Target: PilZ domain-containing protein from Burkholderiales

Target sequence: MSASEEAERRTAERKGLRTRATLLLGQTQAFEVRTLDLASGGMGIVAQANPRPGTVMVIRFQLPIKPMGYVPIEARARVVHSVYSASEQGFKIGLAFIEIRPDAAAAVLRYVQP

Starting binder sequence: SSLEDFKEFLELSEPTPEFLLSLFSRYPNDPEKLQVIREYAKENGYSDKEIAILAGGPRKPEEFEKFIEEFRKFQQ

Co-folded model of the target and the binder:
């Protein structure tokens, strides 16, 4: 494995992403939330909801792309954890993606890779 | 959203002391939601005294951690 390939893997684990997103919980609940970071397999968010681990929900956000513009991302995700954070003034929620369209997954991968 | 939507939201959430405190702090002037929050807490095993303590808790998020530490000692 080359040093360049190893560096790319290390830098692609999680990348900061602080933008607005919509969290869809159940059939009737939509919440404006904030994102914290993004990886190929999931993301961190801050919300005023405290979902149980294992809860399935949909997350929607606009992913910035270079040199300009956004790609809309929608993913079905499972809650891994939810922990209150005073510094973020809300619940830090870890999401693992369980269903994402191939074009959205490719966009996420491009964002998180160097 | 309607009060029924609010009840559904609560049912999907884990009723930790942190969550209940955050709810009471978020809706200080909404008597209908406050009553729903109290009922939700009671249904999830909180005593009337515990509910009153959480309802009277701090409104500033930076004060939550210390308050919850003391609340959990009270529950013991």
């Amino acid at each position: 494995m080359s040093a360049s390939e190893e560096a790319e893997r290390r830098t692609a684990e999680r990348k900061g992403l602080r933008t607005r997103a919509t969290l869809l919980l159940g059939q009737t609940q939509a919440f404006e939330v904030r994102t914290l970071d993004l990886a190929s397999g999931g993301m961190g968010i801050v919300a005023q909801a405290n979902p149980r681990p294992g809860t399935v929900m949909v997350i929607r956000f606009q992913l910035p792309i270079k040199p300009m513009g956004y790609v809309p991302i929608e993913a079905r995700a499972r809650v891994v954890h939810s922990v209150y954070s005073a510094s973020e003034q809300g619940f830090k929620i870890g999401l693992a993606f369980i269903e994402i369209r191939p074009d959205a997954a490719a966009a996420v991968l491009r964002y998180v890779q160097p | 959203s309607s009060l029924e939507d609010f009840k559904e939201f609560l049912e999907l959430s884990e009723p930790t002391p942190e969550f209940l405190l955050s709810l009471f702090s978020r809706y200080p002037n909404d008597p209908e939601k406050l009553q729903v929050i109290r009922e939700y807490a009671k249904e999830n095993g909180y005593s009337d005294k515990e509910i009153a303590i959480l309802a009277g808790g701090p409104r500033k998020p930076e004060e939550f951690e210390k308050f919850i530490e003391e609340f959990r000692k009270f529950q013991q």

All structures and binding outcomes here were predicted by computer, not measured.

## Round 1: F64→I

Binder F64, in helix 5, rested against target Y84. Replacing it with isoleucine left predicted binding about the same, so the starting sequence remained the working design. I64 still met Y84, suggesting that this contact did not need an aromatic ring.

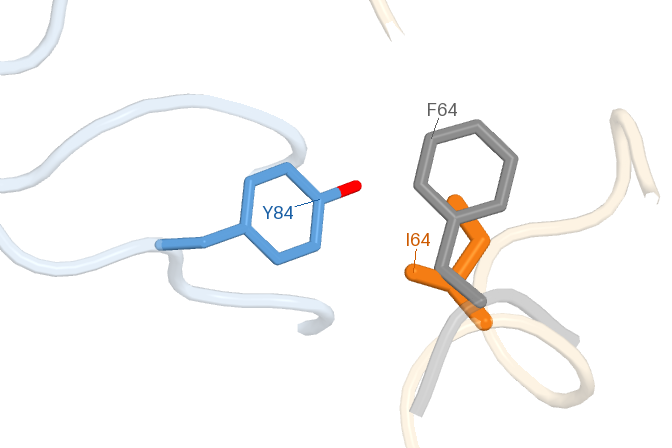
F64→I beside target Y84, with the old side chain in gray, the new one in orange and the target in blue. Only one of the repeated predictions is pictured each time, with dashes for its possible hydrogen bonds; the discussion ignores those that don't recur across predictions.

## Round 2: S13→M

Binder S13, in the loop after helix 1, hydrogen-bonded through its backbone to target R52. Methionine was predicted to strengthen binding and entered the working design. M13 kept that bond and lay against target A49, N50 and P51, while binder R26 gained a hydrogen bond to the backbone of target Q48. The longer, nonpolar side chain probably covered surface that serine could not reach.

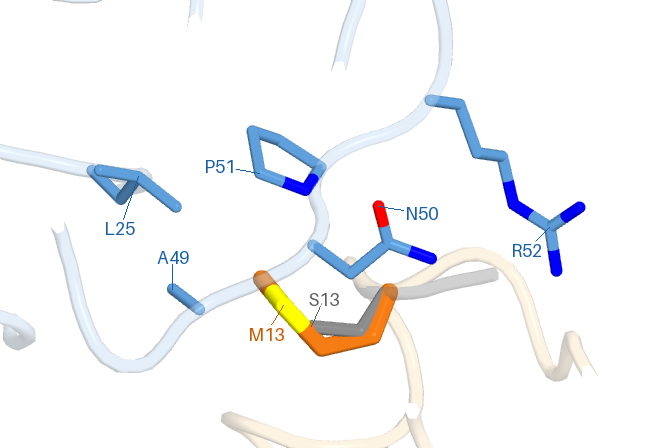
S13→M with target L25, A49, N50, P51 and R52.

## Round 3: E62→A

Binder E62, in helix 5, only grazed target A86. Alanine made no appreciable difference to predicted binding and was not kept. A62 had no lasting contact with the target, and binder E8 lost its hydrogen bond to target T28. Apparently neither interaction mattered much.

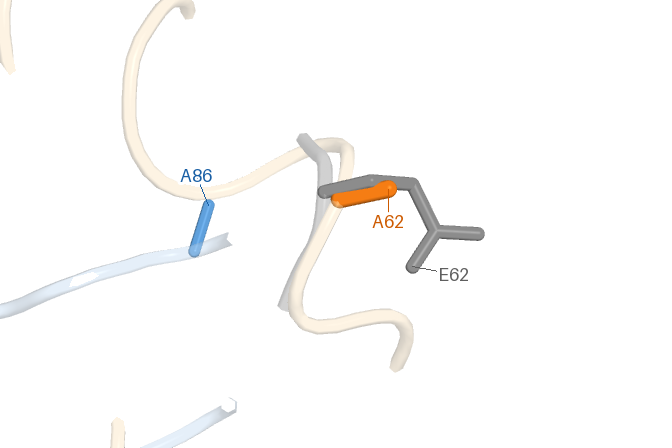
E62→A beside target A86.

## Round 4: D5→S/E18→K/E62→Y

The backbone of binder D5 (helix 1) hydrogen-bonded to target Q29, binder E18 (helix 2) leaned on target Y84 and F91, and binder E62 brushed target A86. Together, the edits were predicted to weaken binding greatly and were discarded. The binder could not be placed reliably on the target, so there were no new contacts to interpret, and no single edit could be blamed.

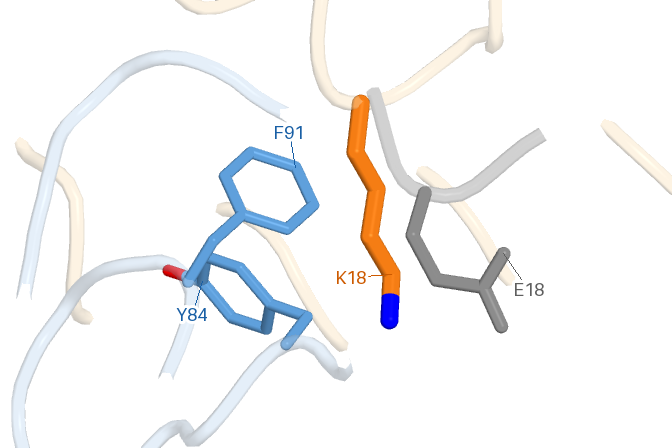
E18→K with target Y84 and F91.

## Round 5: E14→K

Binder loop residue E14 lay against target R52 and made two hydrogen bonds from its backbone to target N50. Predicted binding weakened sharply with lysine, so glutamate stayed.

The binder shifted, and K14 kept only the bond to N50's backbone. Binder F6 and M13 gained contacts, but helix 1 lost its hydrogen bonds to target Q29 and T28 and its contact with target A49. A likely cause was repulsion between lysine and the positively charged target R52.

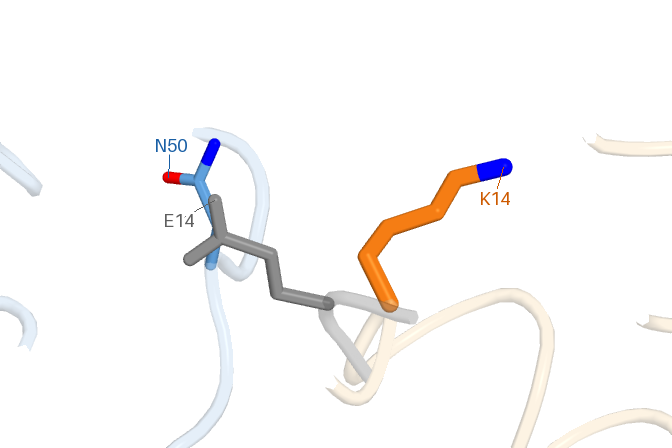
E14→K near target N50, with the old binder superimposed on the new pose.

## Round 6: E11→A

Binder E11, in helix 1, made only glancing contact with target R52. With alanine, predicted binding was essentially unchanged, and the edit was not carried forward. A11 made no persistent contact, which suggested that this glutamate's side chain contributed little.

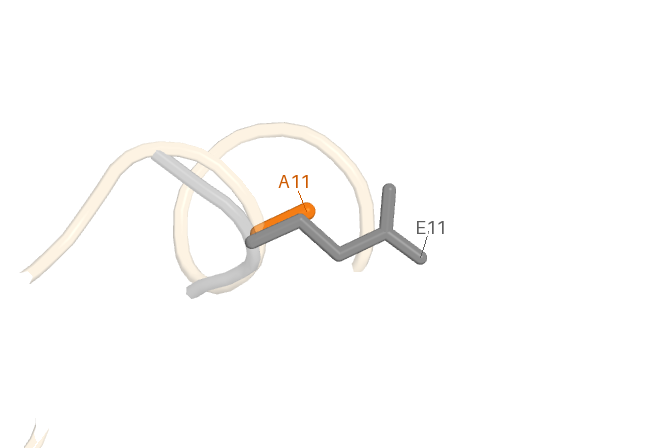
E11→A, with no target residue near enough to show.

## Round 7: E11→Y

The same binder glutamate, at the edge of target R52's reach, became tyrosine. This was predicted to weaken binding and was dropped. Y11 made a backbone hydrogen bond to R52, so the contacts did not explain the decline. Since alanine had been tolerated, the ring's bulk was a likelier cause than the lost charge.

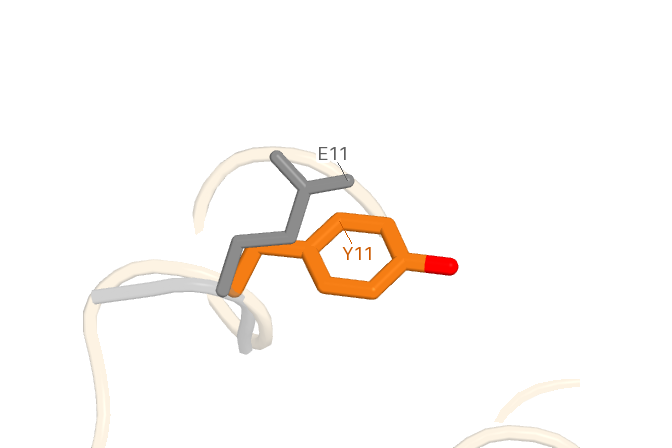
E11→Y, with no target residue within drawing distance.

## Round 8: D5→E

Binder D5, whose backbone bonded to target Q29, was lengthened by one carbon to glutamate. Predicted binding held level, and the working design kept aspartate. E5 made the same hydrogen bond, as expected of a contact that used the main chain.

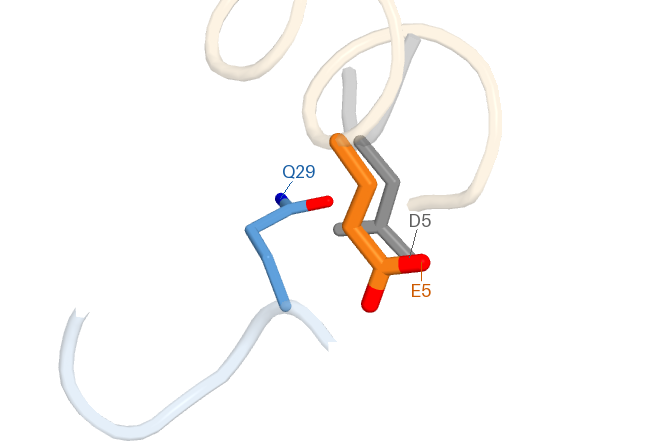
D5→E beside target Q29.

## Round 9: E8→A

Binder E8, in helix 1, hydrogen-bonded to target T28. Trimming it to alanine was predicted to leave binding much as it was, and the edit was set aside. A8 lost the bond and formed no steady replacement. Water competes for exposed polar groups, which may be why the bond was worth so little.

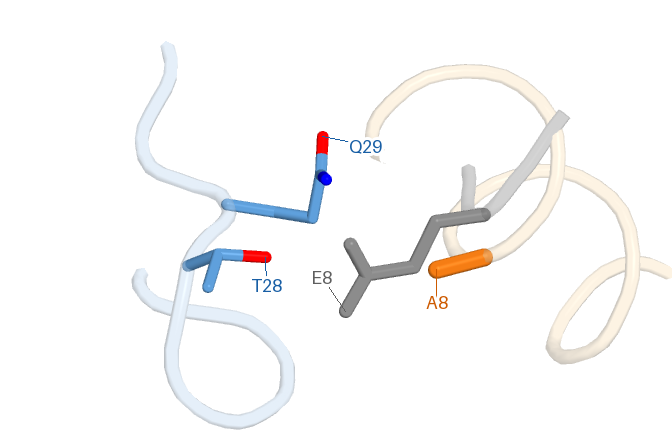
E8→A with target T28 and Q29.

## Round 10: L12→F

Binder L12, at the end of helix 1, sat against target L25. Predicted binding strengthened with phenylalanine, and the working design took it up. F12 touched both L25 and G26 of the target and formed a main-chain hydrogen bond with the backbone of target R52. The broader ring probably covered this nonpolar patch more fully and may have settled the adjoining backbone into place.

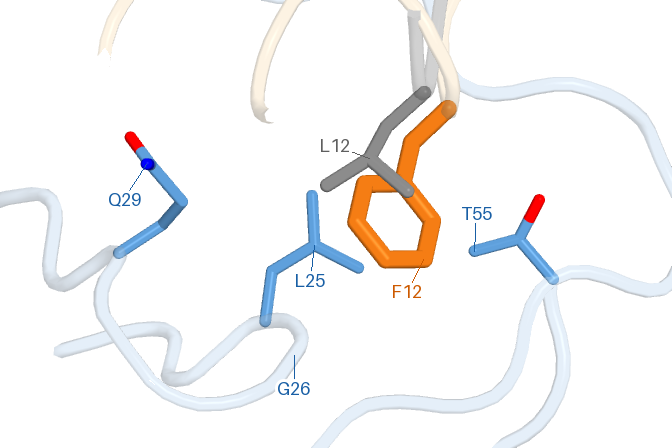
L12→F with target L25, G26, Q29 and T55.

## Round 11: M13→D

Binder M13 covered target A49, N50 and P51, and its backbone bonded to target R52. Aspartate was predicted to weaken binding severely and was rejected.

D13 kept the contacts with target N50 and R52 and added a hydrogen bond to N50's backbone, but no longer touched A49 or P51. Binder D5 also lost its bond to target Q29, and binder E14 came away from target R52. The added bond probably could not repay the lost nonpolar contact and the cost of partly burying a charge.

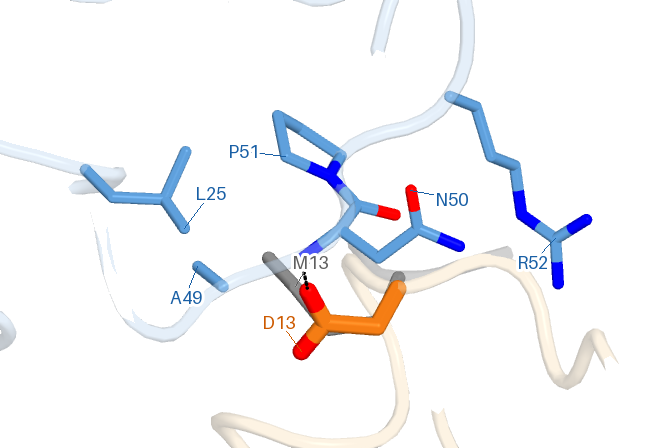
M13→D with target L25, A49, N50, P51 and R52.

## Round 12: E14→Y

Binder E14, lying along target R52 with its backbone bonded to target N50, was exchanged for tyrosine. The edit weakened predicted binding and was not adopted. Y14 preserved all those contacts, so they offered no explanation. Charge was a plausible one: beside target R52, negative glutamate fared best, neutral tyrosine brought a loss, and positive lysine had brought a large loss.

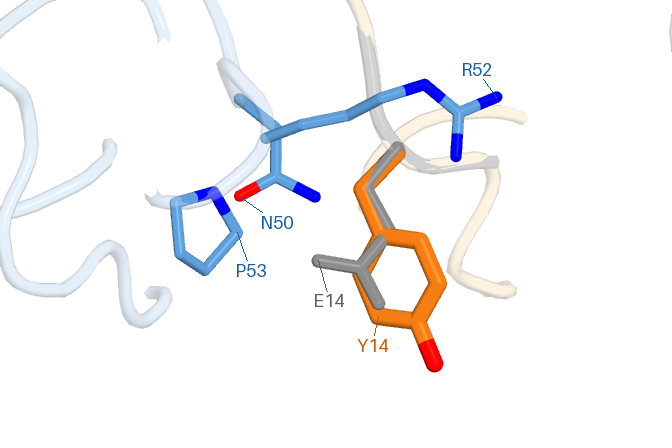
E14→Y with target N50, R52 and P53.

## Round 13: F19→M

Binder F19, in helix 2, nestled against target A49, N50 and F91. A large weakening of binding was predicted for methionine, so phenylalanine remained. M19 reached the same three residues, but binder E14 lost one backbone hydrogen bond to target N50. A flexible chain may have matched target F91 less well than a flat ring and given the neighboring binder loop less support.

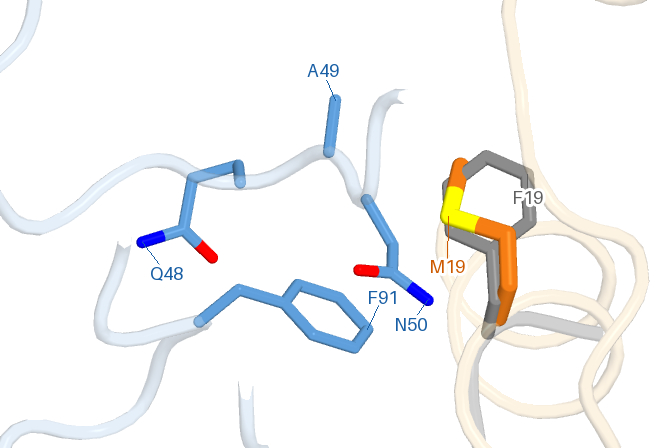
F19→M with target Q48, A49, N50 and F91.

## Round 14: D5→N

Binder D5, linked by its backbone to target Q29, was changed to its neutral counterpart, asparagine. No real change in binding was predicted, and the working design stood. N5 retained the bond, so the charge here appeared dispensable.

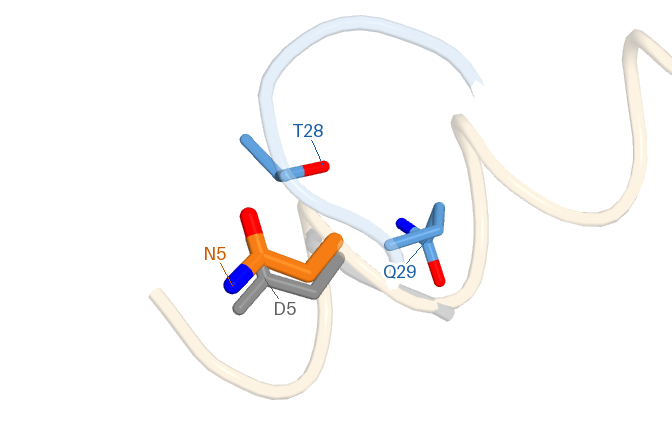
D5→N with target T28 and Q29.

## Round 15: P15→A/E43→A/K66→A

Binder loop residue P15 skimmed target R52, while binder E43 (helix 3) and K66 (helix 5) had no stable contact with the target. The three alanines together were predicted to strengthen binding, and all joined the working design. None touched the target consistently, so the contacts did not account for the gain. Altered loop flexibility or helix stability might have contributed, but no edit was tested alone.

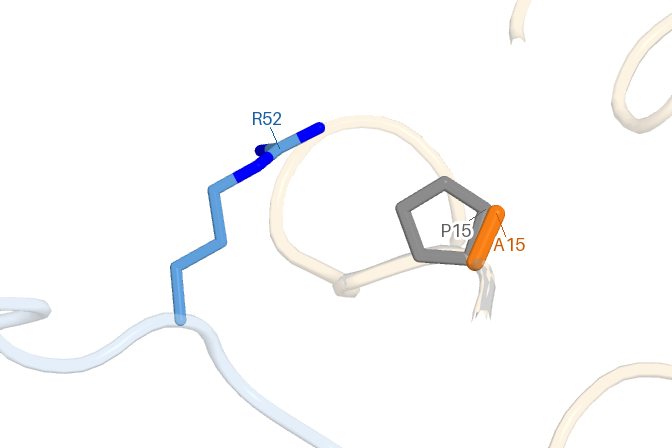
P15→A beside target R52.

## Round 16: F12→M/P61→I/E62→R

Binder F12 covered target L25 and G26 and paired with the backbone of target R52. In binder helix 5, P61 rested on target Q89, which E62 now lightly touched. The combination was predicted to weaken binding substantially and was discarded.

M12 kept target L25 and R52 but traded G26 for T55, while binder I61 and R62 had no steady target partners. The binder shifted, gaining contacts through its F9, E14 and N44 but losing helix 1 links to target Q29, T28 and A49. Removing the aromatic ring or the rigid proline may have unseated it, though the three edits could not be separated.

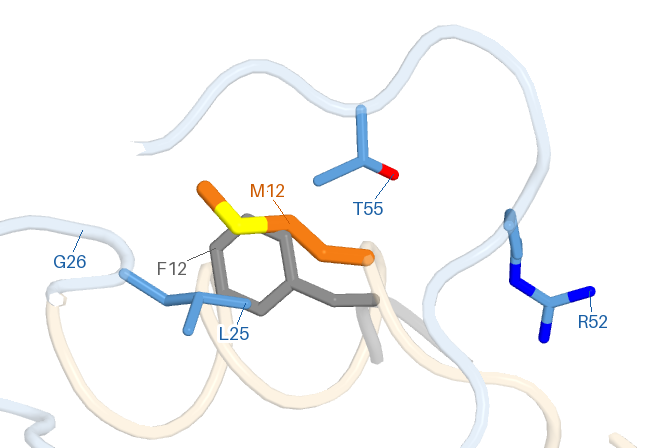
F12→M with target L25, G26, R52 and T55.

## The resulting design and what the predictions favored

The best design was the working design from round 15, carrying L12→F/S13→M/P15→A/E43→A/K66→A. It was predicted to bind far more strongly than the starting binder.

Final binder sequence: SSLEDFKEFLEFMEATPEFLLSLFSRYPNDPEKLQVIREYAKANGYSDKEIAILAGGPRKPEEFEAFIEEFRKFQQ

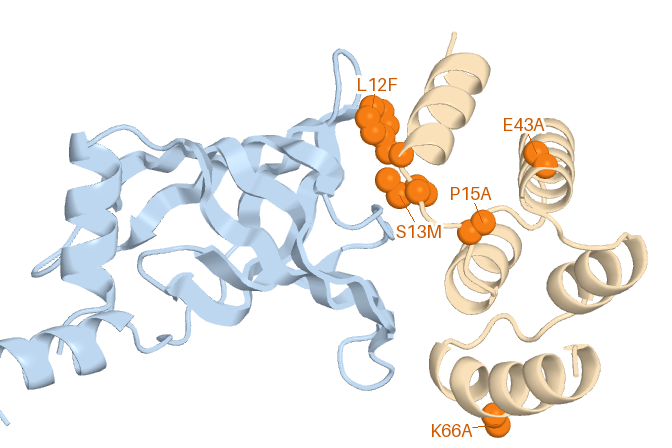
The final complex, with the target in pale blue, the binder in pale orange and side chains that differ from the start as orange spheres.

The predictions favored a binder whose residues 12 to 14 hydrogen-bonded through their backbone to target N50 and R52, with large nonpolar side chains alongside. On the binder, that meant phenylalanine at 12 against target L25 and G26, methionine at 13 across target A49 to P51, an acidic residue at 14 near target R52, and an aromatic ring at 19 against target A49, N50 and F91. Alanines at binder positions 15, 43 and 66 were favored as a set.

Binder positions 5, 8, 62 and 64 tolerated the single edits tried. Binder F9, T16, E18, R26 and P61 also met the target but were never edited alone, so their preferences remained open. The predictions argued against aspartate at binder position 13, lysine or tyrosine at 14, tyrosine at 11, and trading the ring at 19 for a flexible methionine.